# Reshaping a nanobody against a Greek key protein

Our target was a beta/gamma crystallin 'Greek key' domain-containing protein from the Brucella/Ochrobactrum group.

Its sequence: MNRQLLGLSLFFIGSQMACPAVAADRLFAQATETDDELKQLFNQTGDICLHSISHDVQIVVACASMRIYGVALNERDWCYGHRDEPNAQMDWHRCDASSERFSLDKLVDVGM

The starting nanobody, numbered sequentially like the target: EVQLVESGGGLVQAGGSLRLSCVASGITSSLLFAAWYRQPPGNERDWVATISGGRTEYADSVKGRFTVSRDNAKNTLYLQMNSLEPEDTATYYCWDFRNDIWGQGTLVTVSS

This is the structural model for those sequences.
Amino acid sequence: MNRQLLGLSLFFIGSQMACPAVAADRLFAQATETDDELKQLFNQTGDICLHSISHDVQIVVACASMRIYGVALNERDWCYGHRDEPNAQMDWHRCDASSERFSLDKLVDVGM
Amino acid sequence: EVQLVESGGGLVQAGGSLRLSCVASGITSSLLFAAWYRQPPGNERDWVATISGGRTEYADSVKGRFTVSRDNAKNTLYLQMNSLEPEDTATYYCWDFRNDIWGQGTLVTVSS
Repeated sequence: MNRQLLGLSLFFIGSQMACPAVAADRLFAQATETDDELKQLFNQTGDICLHSISHDVQIVVACASMRIYGVALNERDWCYGHRDEPNAQMDWHRCDASSERFSLDKLVDVGM
Repeated sequence: EVQLVESGGGLVQAGGSLRLSCVASGITSSLLFAAWYRQPPGNERDWVATISGGRTEYADSVKGRFTVSRDNAKNTLYLQMNSLEPEDTATYYCWDFRNDIWGQGTLVTVSS
């Protein structure tokens, strides 16, 4: 009653290197703010950012925060601004291919 | 490449009116989150007016005299300035939040 275990050579075929997905992972997937809380934070930081001189540290922080909240909302399929329907740009809407999005690229370029 | 170009500045007598324009060129700047600032000669740049989606806000010194508006089809931000005073003499700048860019400015001189 002796069955020899077949030694299994593990061919990990890591050959399914598909092209990298074009969509990045969500930066804020674990965040607990509701959509309405994020919209409120976007508005609050926008009220500071959009009517103050951007050179003060507190204004730089507000503008950066507004961009971060905008990206967080984009990750939840909320967009603001629509290239094909200028009048639809007046509120948050569900994102589509023509929707404008926020970016974090400008966070690195602060004061430069 | 996105650029902002202000125009409409000039010399005007006190009590007069001017309309400034800020034209965005390049892809997809809707100017939904944008502001006017001004820099009086020899002074720091000061906030004047903001448009944020469908909302407008004004500095106390211009409230009731200045109106900010947007024409999304033309990618243009406007500043209507009425009842101009010598203290309104400044270089006026527009700023786009989404792209974090400034225009080159347009000079307004209000003579007494």

All the structures and binding effects here were computed rather than measured, and could be mistaken.

## Mutant 1

We began with Ser30Gly, Gly54Ala, Arg98Gly and Asn99Gly in the binder, and predicted engagement waned relative to the starting design, our reference. Arg98 had formed a salt bridge with target Glu100, lain against Phe102, and hydrogen-bonded to Arg67, Tyr80 and Arg101. Glycine kept none of that, and Ser30's hydrogen bond to target Glu100 went too. Stripping those side chains probably hurt, and we kept the reference.

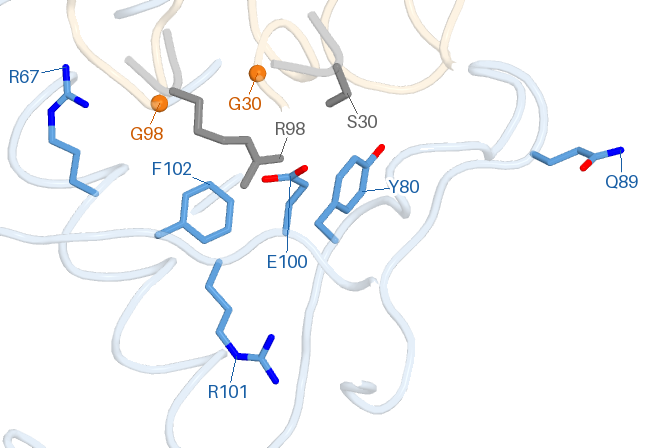
Arg98Gly and Ser30Gly, with old side chains gray, new ones orange, and target residues including Glu100 and Phe102 blue. In every panel, a dashed line is a polar contact in that particular model; a bond that most other predictions lack is treated as absent in the text.

## Mutant 2

The Thr28Val, Asp100Arg mutant, set against the reference, was a far weaker predicted binder. Position 28 stayed out of steady contact. Binder Asp100 had rested against target Lys106, whereas arginine bonded to the backbone of target Ser52 and Ser54. The nanobody shifted, and its Tyr37 and Trp47 lost hydrogen bonds, plausibly because of the longer, oppositely charged side chain.

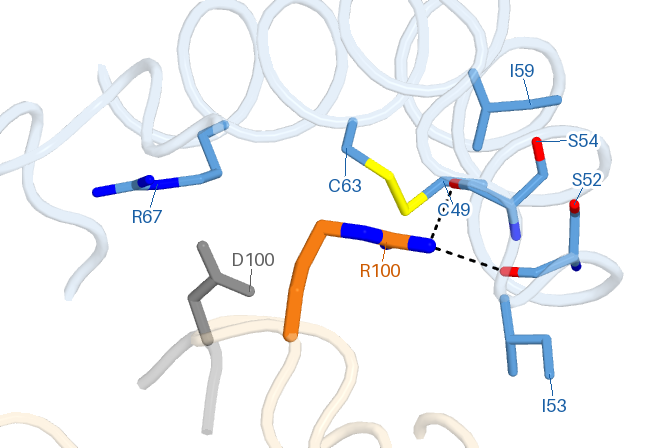
Asp100Arg with target Ser52, Ile53 and Ser54.

## Mutant 3

For Thr28Asp alone, the computed outcome was flat. Aspartate met target Arg83, where threonine had lacked a steady partner, but the opposite charges formed no salt bridge. We did not keep it.

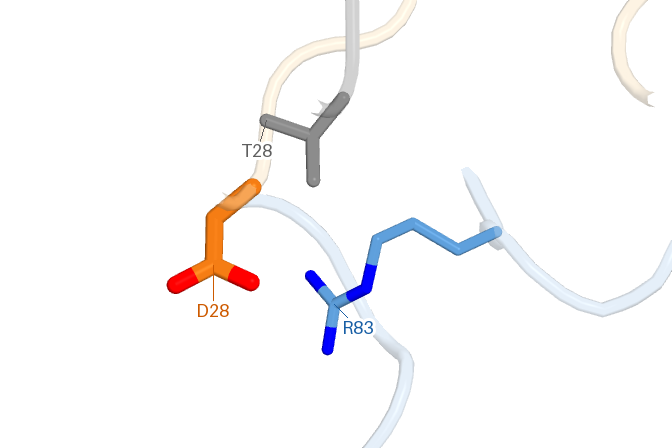
Thr28Asp with target Arg83.

## Mutant 4

With Ser30Asp, Leu32Glu, Arg55Lys and Asn99Met, modelled engagement waned. Consider the charges. Binder Asp30 put an acid beside target Glu100, where serine had made a hydrogen bond. Lys55 failed to keep arginine's salt bridge to target Asp47, and binder Arg98 lost its bridge as well. Together these probably outweighed a new bond from Met99's backbone to target Lys106.

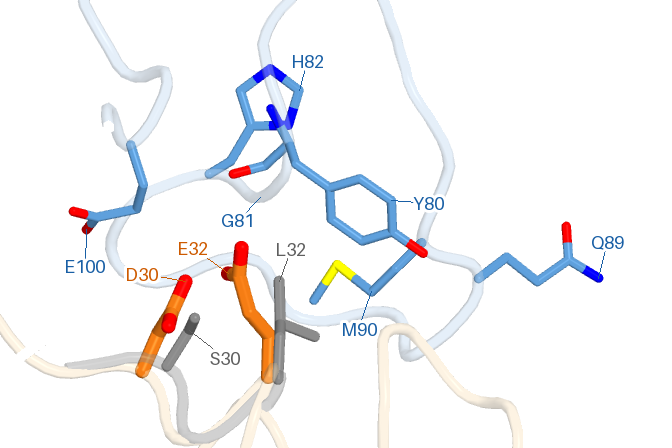
Leu32Glu and Ser30Asp with target Tyr80 and Glu100.

## Mutant 5

Ser30Thr, Gly53Arg, Phe97Leu and Arg98Lys gave a far weaker predicted binder than the reference. Arg53 gained a salt bridge to target Asp47, and Lys98 preserved the one to target Glu100. But Thr30 lost serine's hydrogen bond, and neither Leu97 nor Lys98 lay against target Phe102. Charge pairs apparently could not cover those losses.

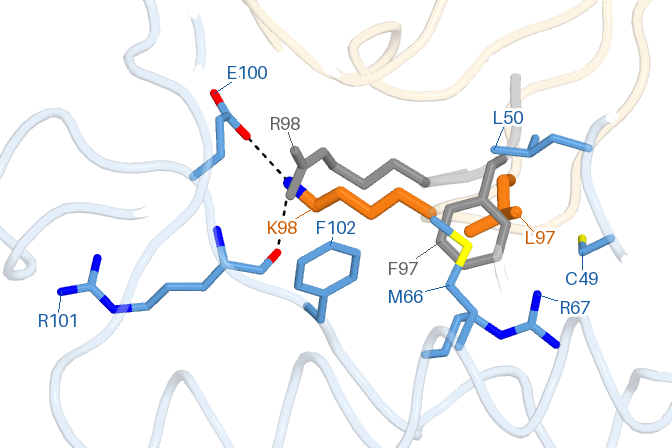
Phe97Leu and Arg98Lys with target Arg67, Glu100 and Phe102.

## Mutant 6

For Leu32Asn, Ser52Val, Glu57His and Asn99Asp, the computed outcome was negative. Val52 reached target Leu50, and His57 met target His51. However, polar Asn32 only grazed target Tyr80, where leucine had nestled, while binder Phe33 came off target Leu50 and binder Arg55 lost its salt bridge. No single change could be blamed.

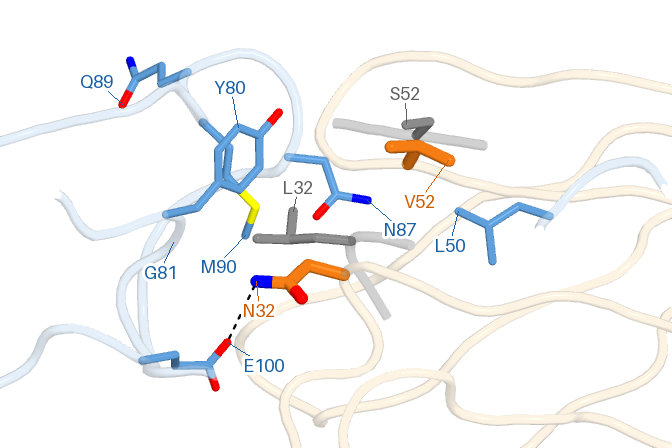
Leu32Asn and Ser52Val with target Leu50 and Tyr80.

## Mutant 7

With Ser30Ala, Phe33Ile, Gly53Ala and Gly54Ile, predicted engagement fell sharply. Binder Phe33 had spanned a hydrophobic patch of target Phe42, Leu50, Met66, Tyr80 and Phe102. The smaller isoleucine missed Phe42 and Met66, and Ala30 gave up the bond to target Glu100. A new backbone bond from Ala53 to target Tyr80 seemed poor compensation.

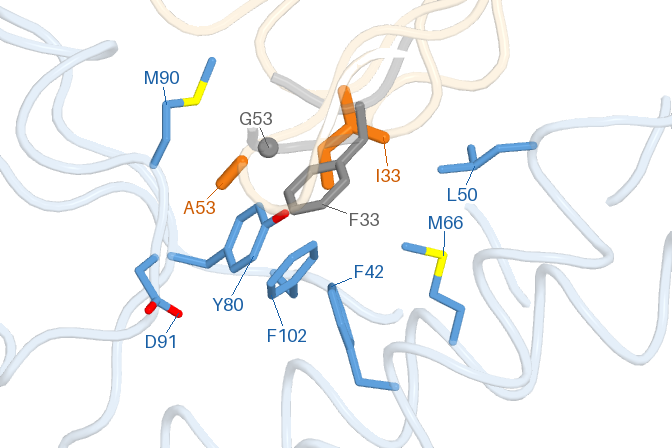
Phe33Ile and Gly53Ala with target Phe42, Met66 and Tyr80.

## Mutant 8

The Ala35Met, Gly54Ser mutant was a stronger predicted binder, and became our reference. Alanine had only brushed target Leu50; the longer methionine reached target Ile53, a good hydrophobic match. Binder Arg45 gained a bond to that isoleucine's backbone, while binder Tyr37 lost one to target Ser52. Ser54 made little contact, so methionine was the likelier contributor, though it was never tested alone.

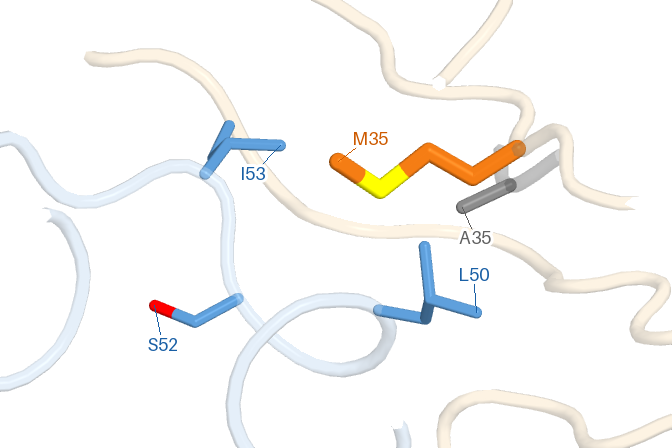
Ala35Met with target Leu50, Ser52 and Ile53.

## Mutant 9

Arg98His, computed against this new reference, came out flat. Histidine gave up the salt bridge to target Glu100 and the bond to target Tyr80, yet stayed against target Phe102. That suggested that covering the aromatic ring mattered more here than carrying a charge. Arginine remained in the reference.

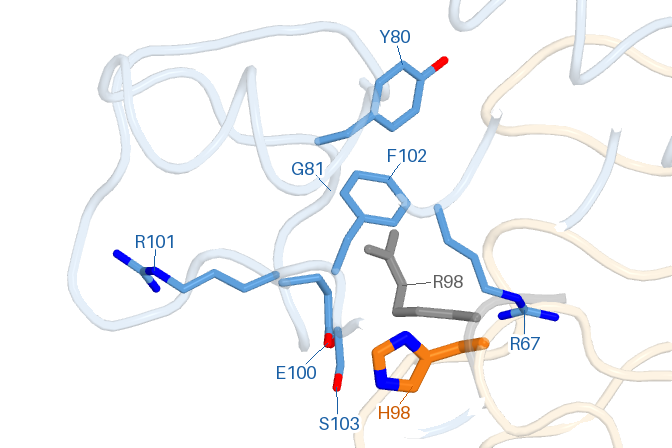
Arg98His with target Tyr80, Glu100 and Phe102.

## Mutant 10

Thr28Asp returned, and predicted engagement waned. Notice the different background: here threonine already rested against target Arg83, and aspartate largely lost that contact. Binder Arg45 also lost its bond to target Ile53. A previously neutral change now apparently had something to disturb.

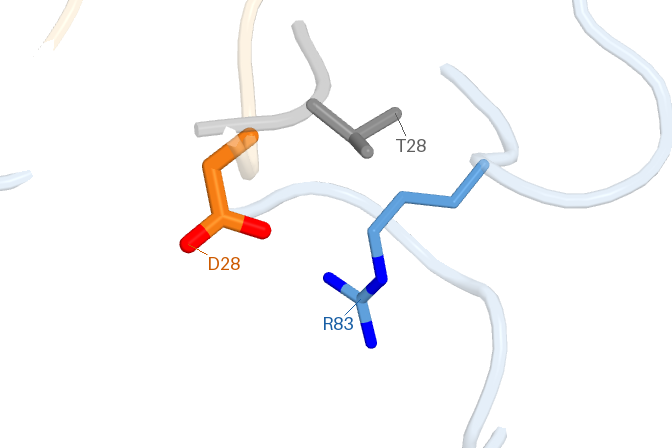
Thr28Asp with target Arg83.

## Mutant 11

Ser54Arg, Arg55Lys, Phe97Met and Arg98Asp made a weaker predicted binder than the reference. Arg54 gained a salt bridge to target Asp91, but Lys55 again dropped the one to target Asp47. Met97 lost the ring's contacts with target Cys49, Cys63 and Phe102, and Asp98 scarcely reached the target. Uncovering that hydrophobic surface probably contributed.

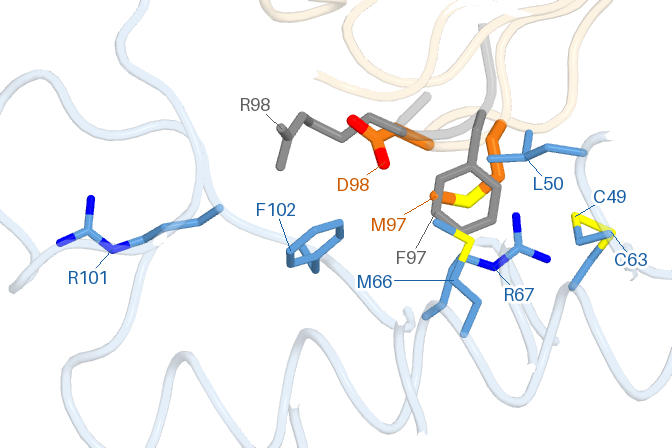
Phe97Met and Arg98Asp with target Cys49, Cys63 and Phe102.

## Mutant 12

For Ser30Thr, Phe33Leu, Phe97Gln and Arg98Val, the computed outcome was strongly negative. The nanobody could not be placed reliably, so we had no new contacts to read. Both binder phenylalanines had covered target Leu50, Met66 and Phe102, and removing them together may have dismantled the core of the interface.

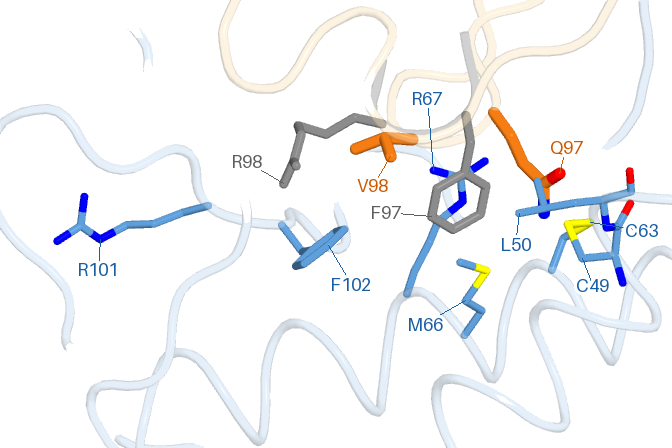
Phe97Gln and Arg98Val, laid onto the reference pose, with target Leu50, Met66 and Phe102.

## Mutant 13

With Phe33Leu and Asp100Gly, modelled engagement dropped steeply. Of the broad patch beneath the ring, leucine held only target Leu50, while glycine all but released target Lys106. The nanobody moved, and its Met35 and Tyr37 left target Ile53. This fitted an anchoring role for Phe33, although the glycine could have shared the blame.

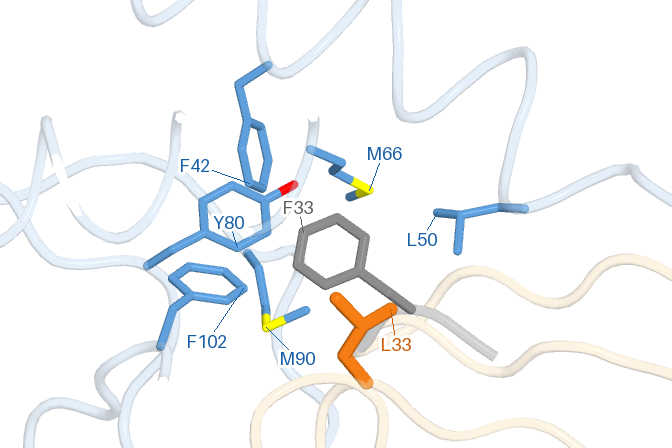
Phe33Leu with target Phe42, Leu50, Met66, Tyr80 and Phe102.

## Mutant 14

Leu32Phe, set against the reference, was a far weaker predicted binder. Leucine had sat against target Tyr80 and Met90. The ring kept Met90 but traded Tyr80 for target Gly81, His82 and Glu100. Perhaps it was too rigid for the site, though the contacts did not explain so large a loss.

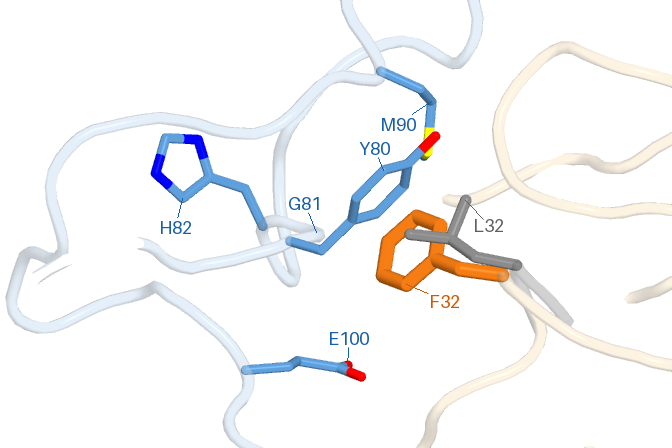
Leu32Phe with target Tyr80, Gly81, His82, Met90 and Glu100.

## Mutant 15

For Ser52Phe, the computed outcome was positive, and we carried it forward. The binder's small, polar serine had hardly reached target Leu50. Phenylalanine spread across target Phe42, Asn43, Gly46, Leu50 and Met66. It probably helped by burying more of this largely hydrophobic helical surface, where the glycine left room for a ring.

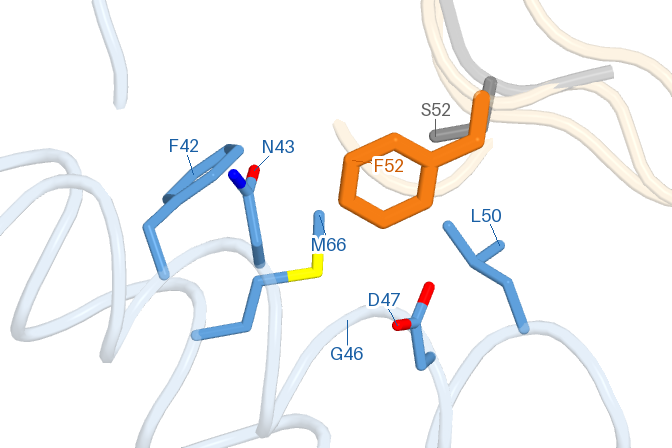
Ser52Phe with target Phe42, Asn43, Gly46, Leu50 and Met66.

## Mutant 16

With Leu32Met, Ala34Val, Glu57Asp and Arg98Met, predicted engagement intensified, and all four entered the reference. Flexible Met32 kept target Tyr80 and Met90 while adding Glu100. Met98 shed arginine's polar bonds but, like histidine earlier, stayed on target Phe102. Asp57 preserved a hydrogen bond to target His51, and Val34 remained marginal. Binder Leu31 also gained a backbone bond to target Asn87. The credit belonged to the set.

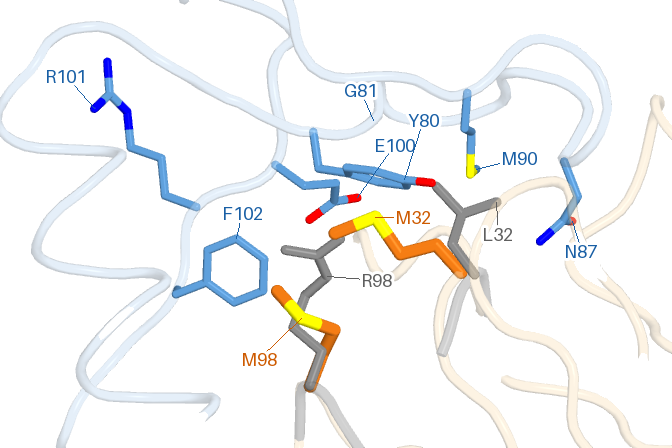
Arg98Met and Leu32Met with target Tyr80, Met90, Glu100 and Phe102.

## Mutant 17

Phe33Leu, Arg55Gly, Asp57Asn and Phe97Met produced a far weaker predicted binder than the reference. No trustworthy arrangement of the complex emerged. We could only infer that losing both rings, along with the arginine that paired with target Asp47, removed too much support.

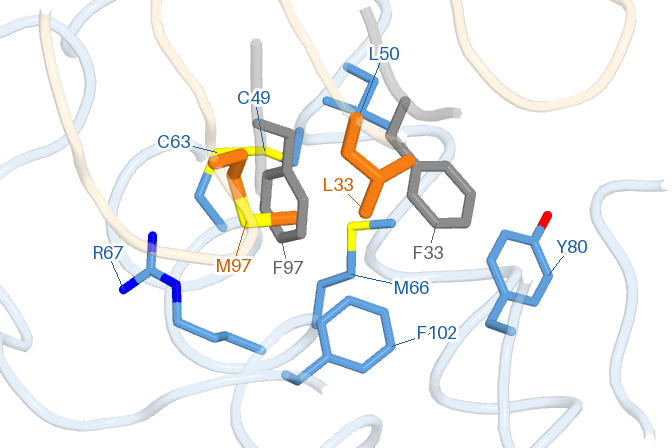
Phe97Met and Phe33Leu with target Leu50, Met66 and Phe102.

## The final design and its lessons

The best design was mutant 16, which carried Leu32Met, Ala34Val, Ala35Met, Ser52Phe, Gly54Ser, Glu57Asp and Arg98Met. It was predicted to bind far better than the start, with a confidently modelled interface.

Its sequence: EVQLVESGGGLVQAGGSLRLSCVASGITSSLMFVMWYRQPPGNERDWVATIFGSRTDYADSVKGRFTVSRDNAKNTLYLQMNSLEPEDTATYYCWDFMNDIWGQGTLVTVSS

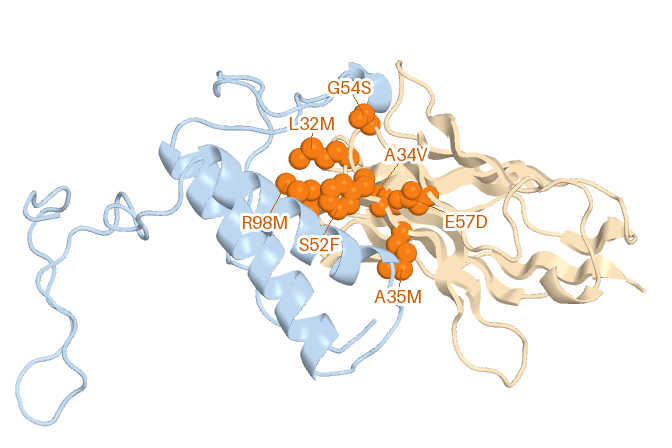
The final complex, with the target pale blue, the binder pale orange, and side chains that differ from the start as orange spheres.

So what did this target want? The predictions favored aromatic rings at binder positions 33, 52 and 97, together covering target Phe42, Leu50, Met66 and Phe102. Around them, they favored flexible hydrophobic side chains: position 32 against target Tyr80, 35 against target Ile53, and 98 against target Phe102, where a positive charge appeared dispensable. Polar support came from binder Ser30, Arg55 and Asp57, paired respectively with target Glu100, Asp47 and His51.

The predictions disfavored phenylalanine at binder position 32 and gave no reward for aspartate at 28. Every mutant that replaced the binder's Ser30, Phe33, Arg55, Phe97 or Asp100 also fared worse, though always alongside other changes. Above all, they favored extending hydrophobic coverage while preserving the existing rings, rather than trading that coverage for new salt bridges.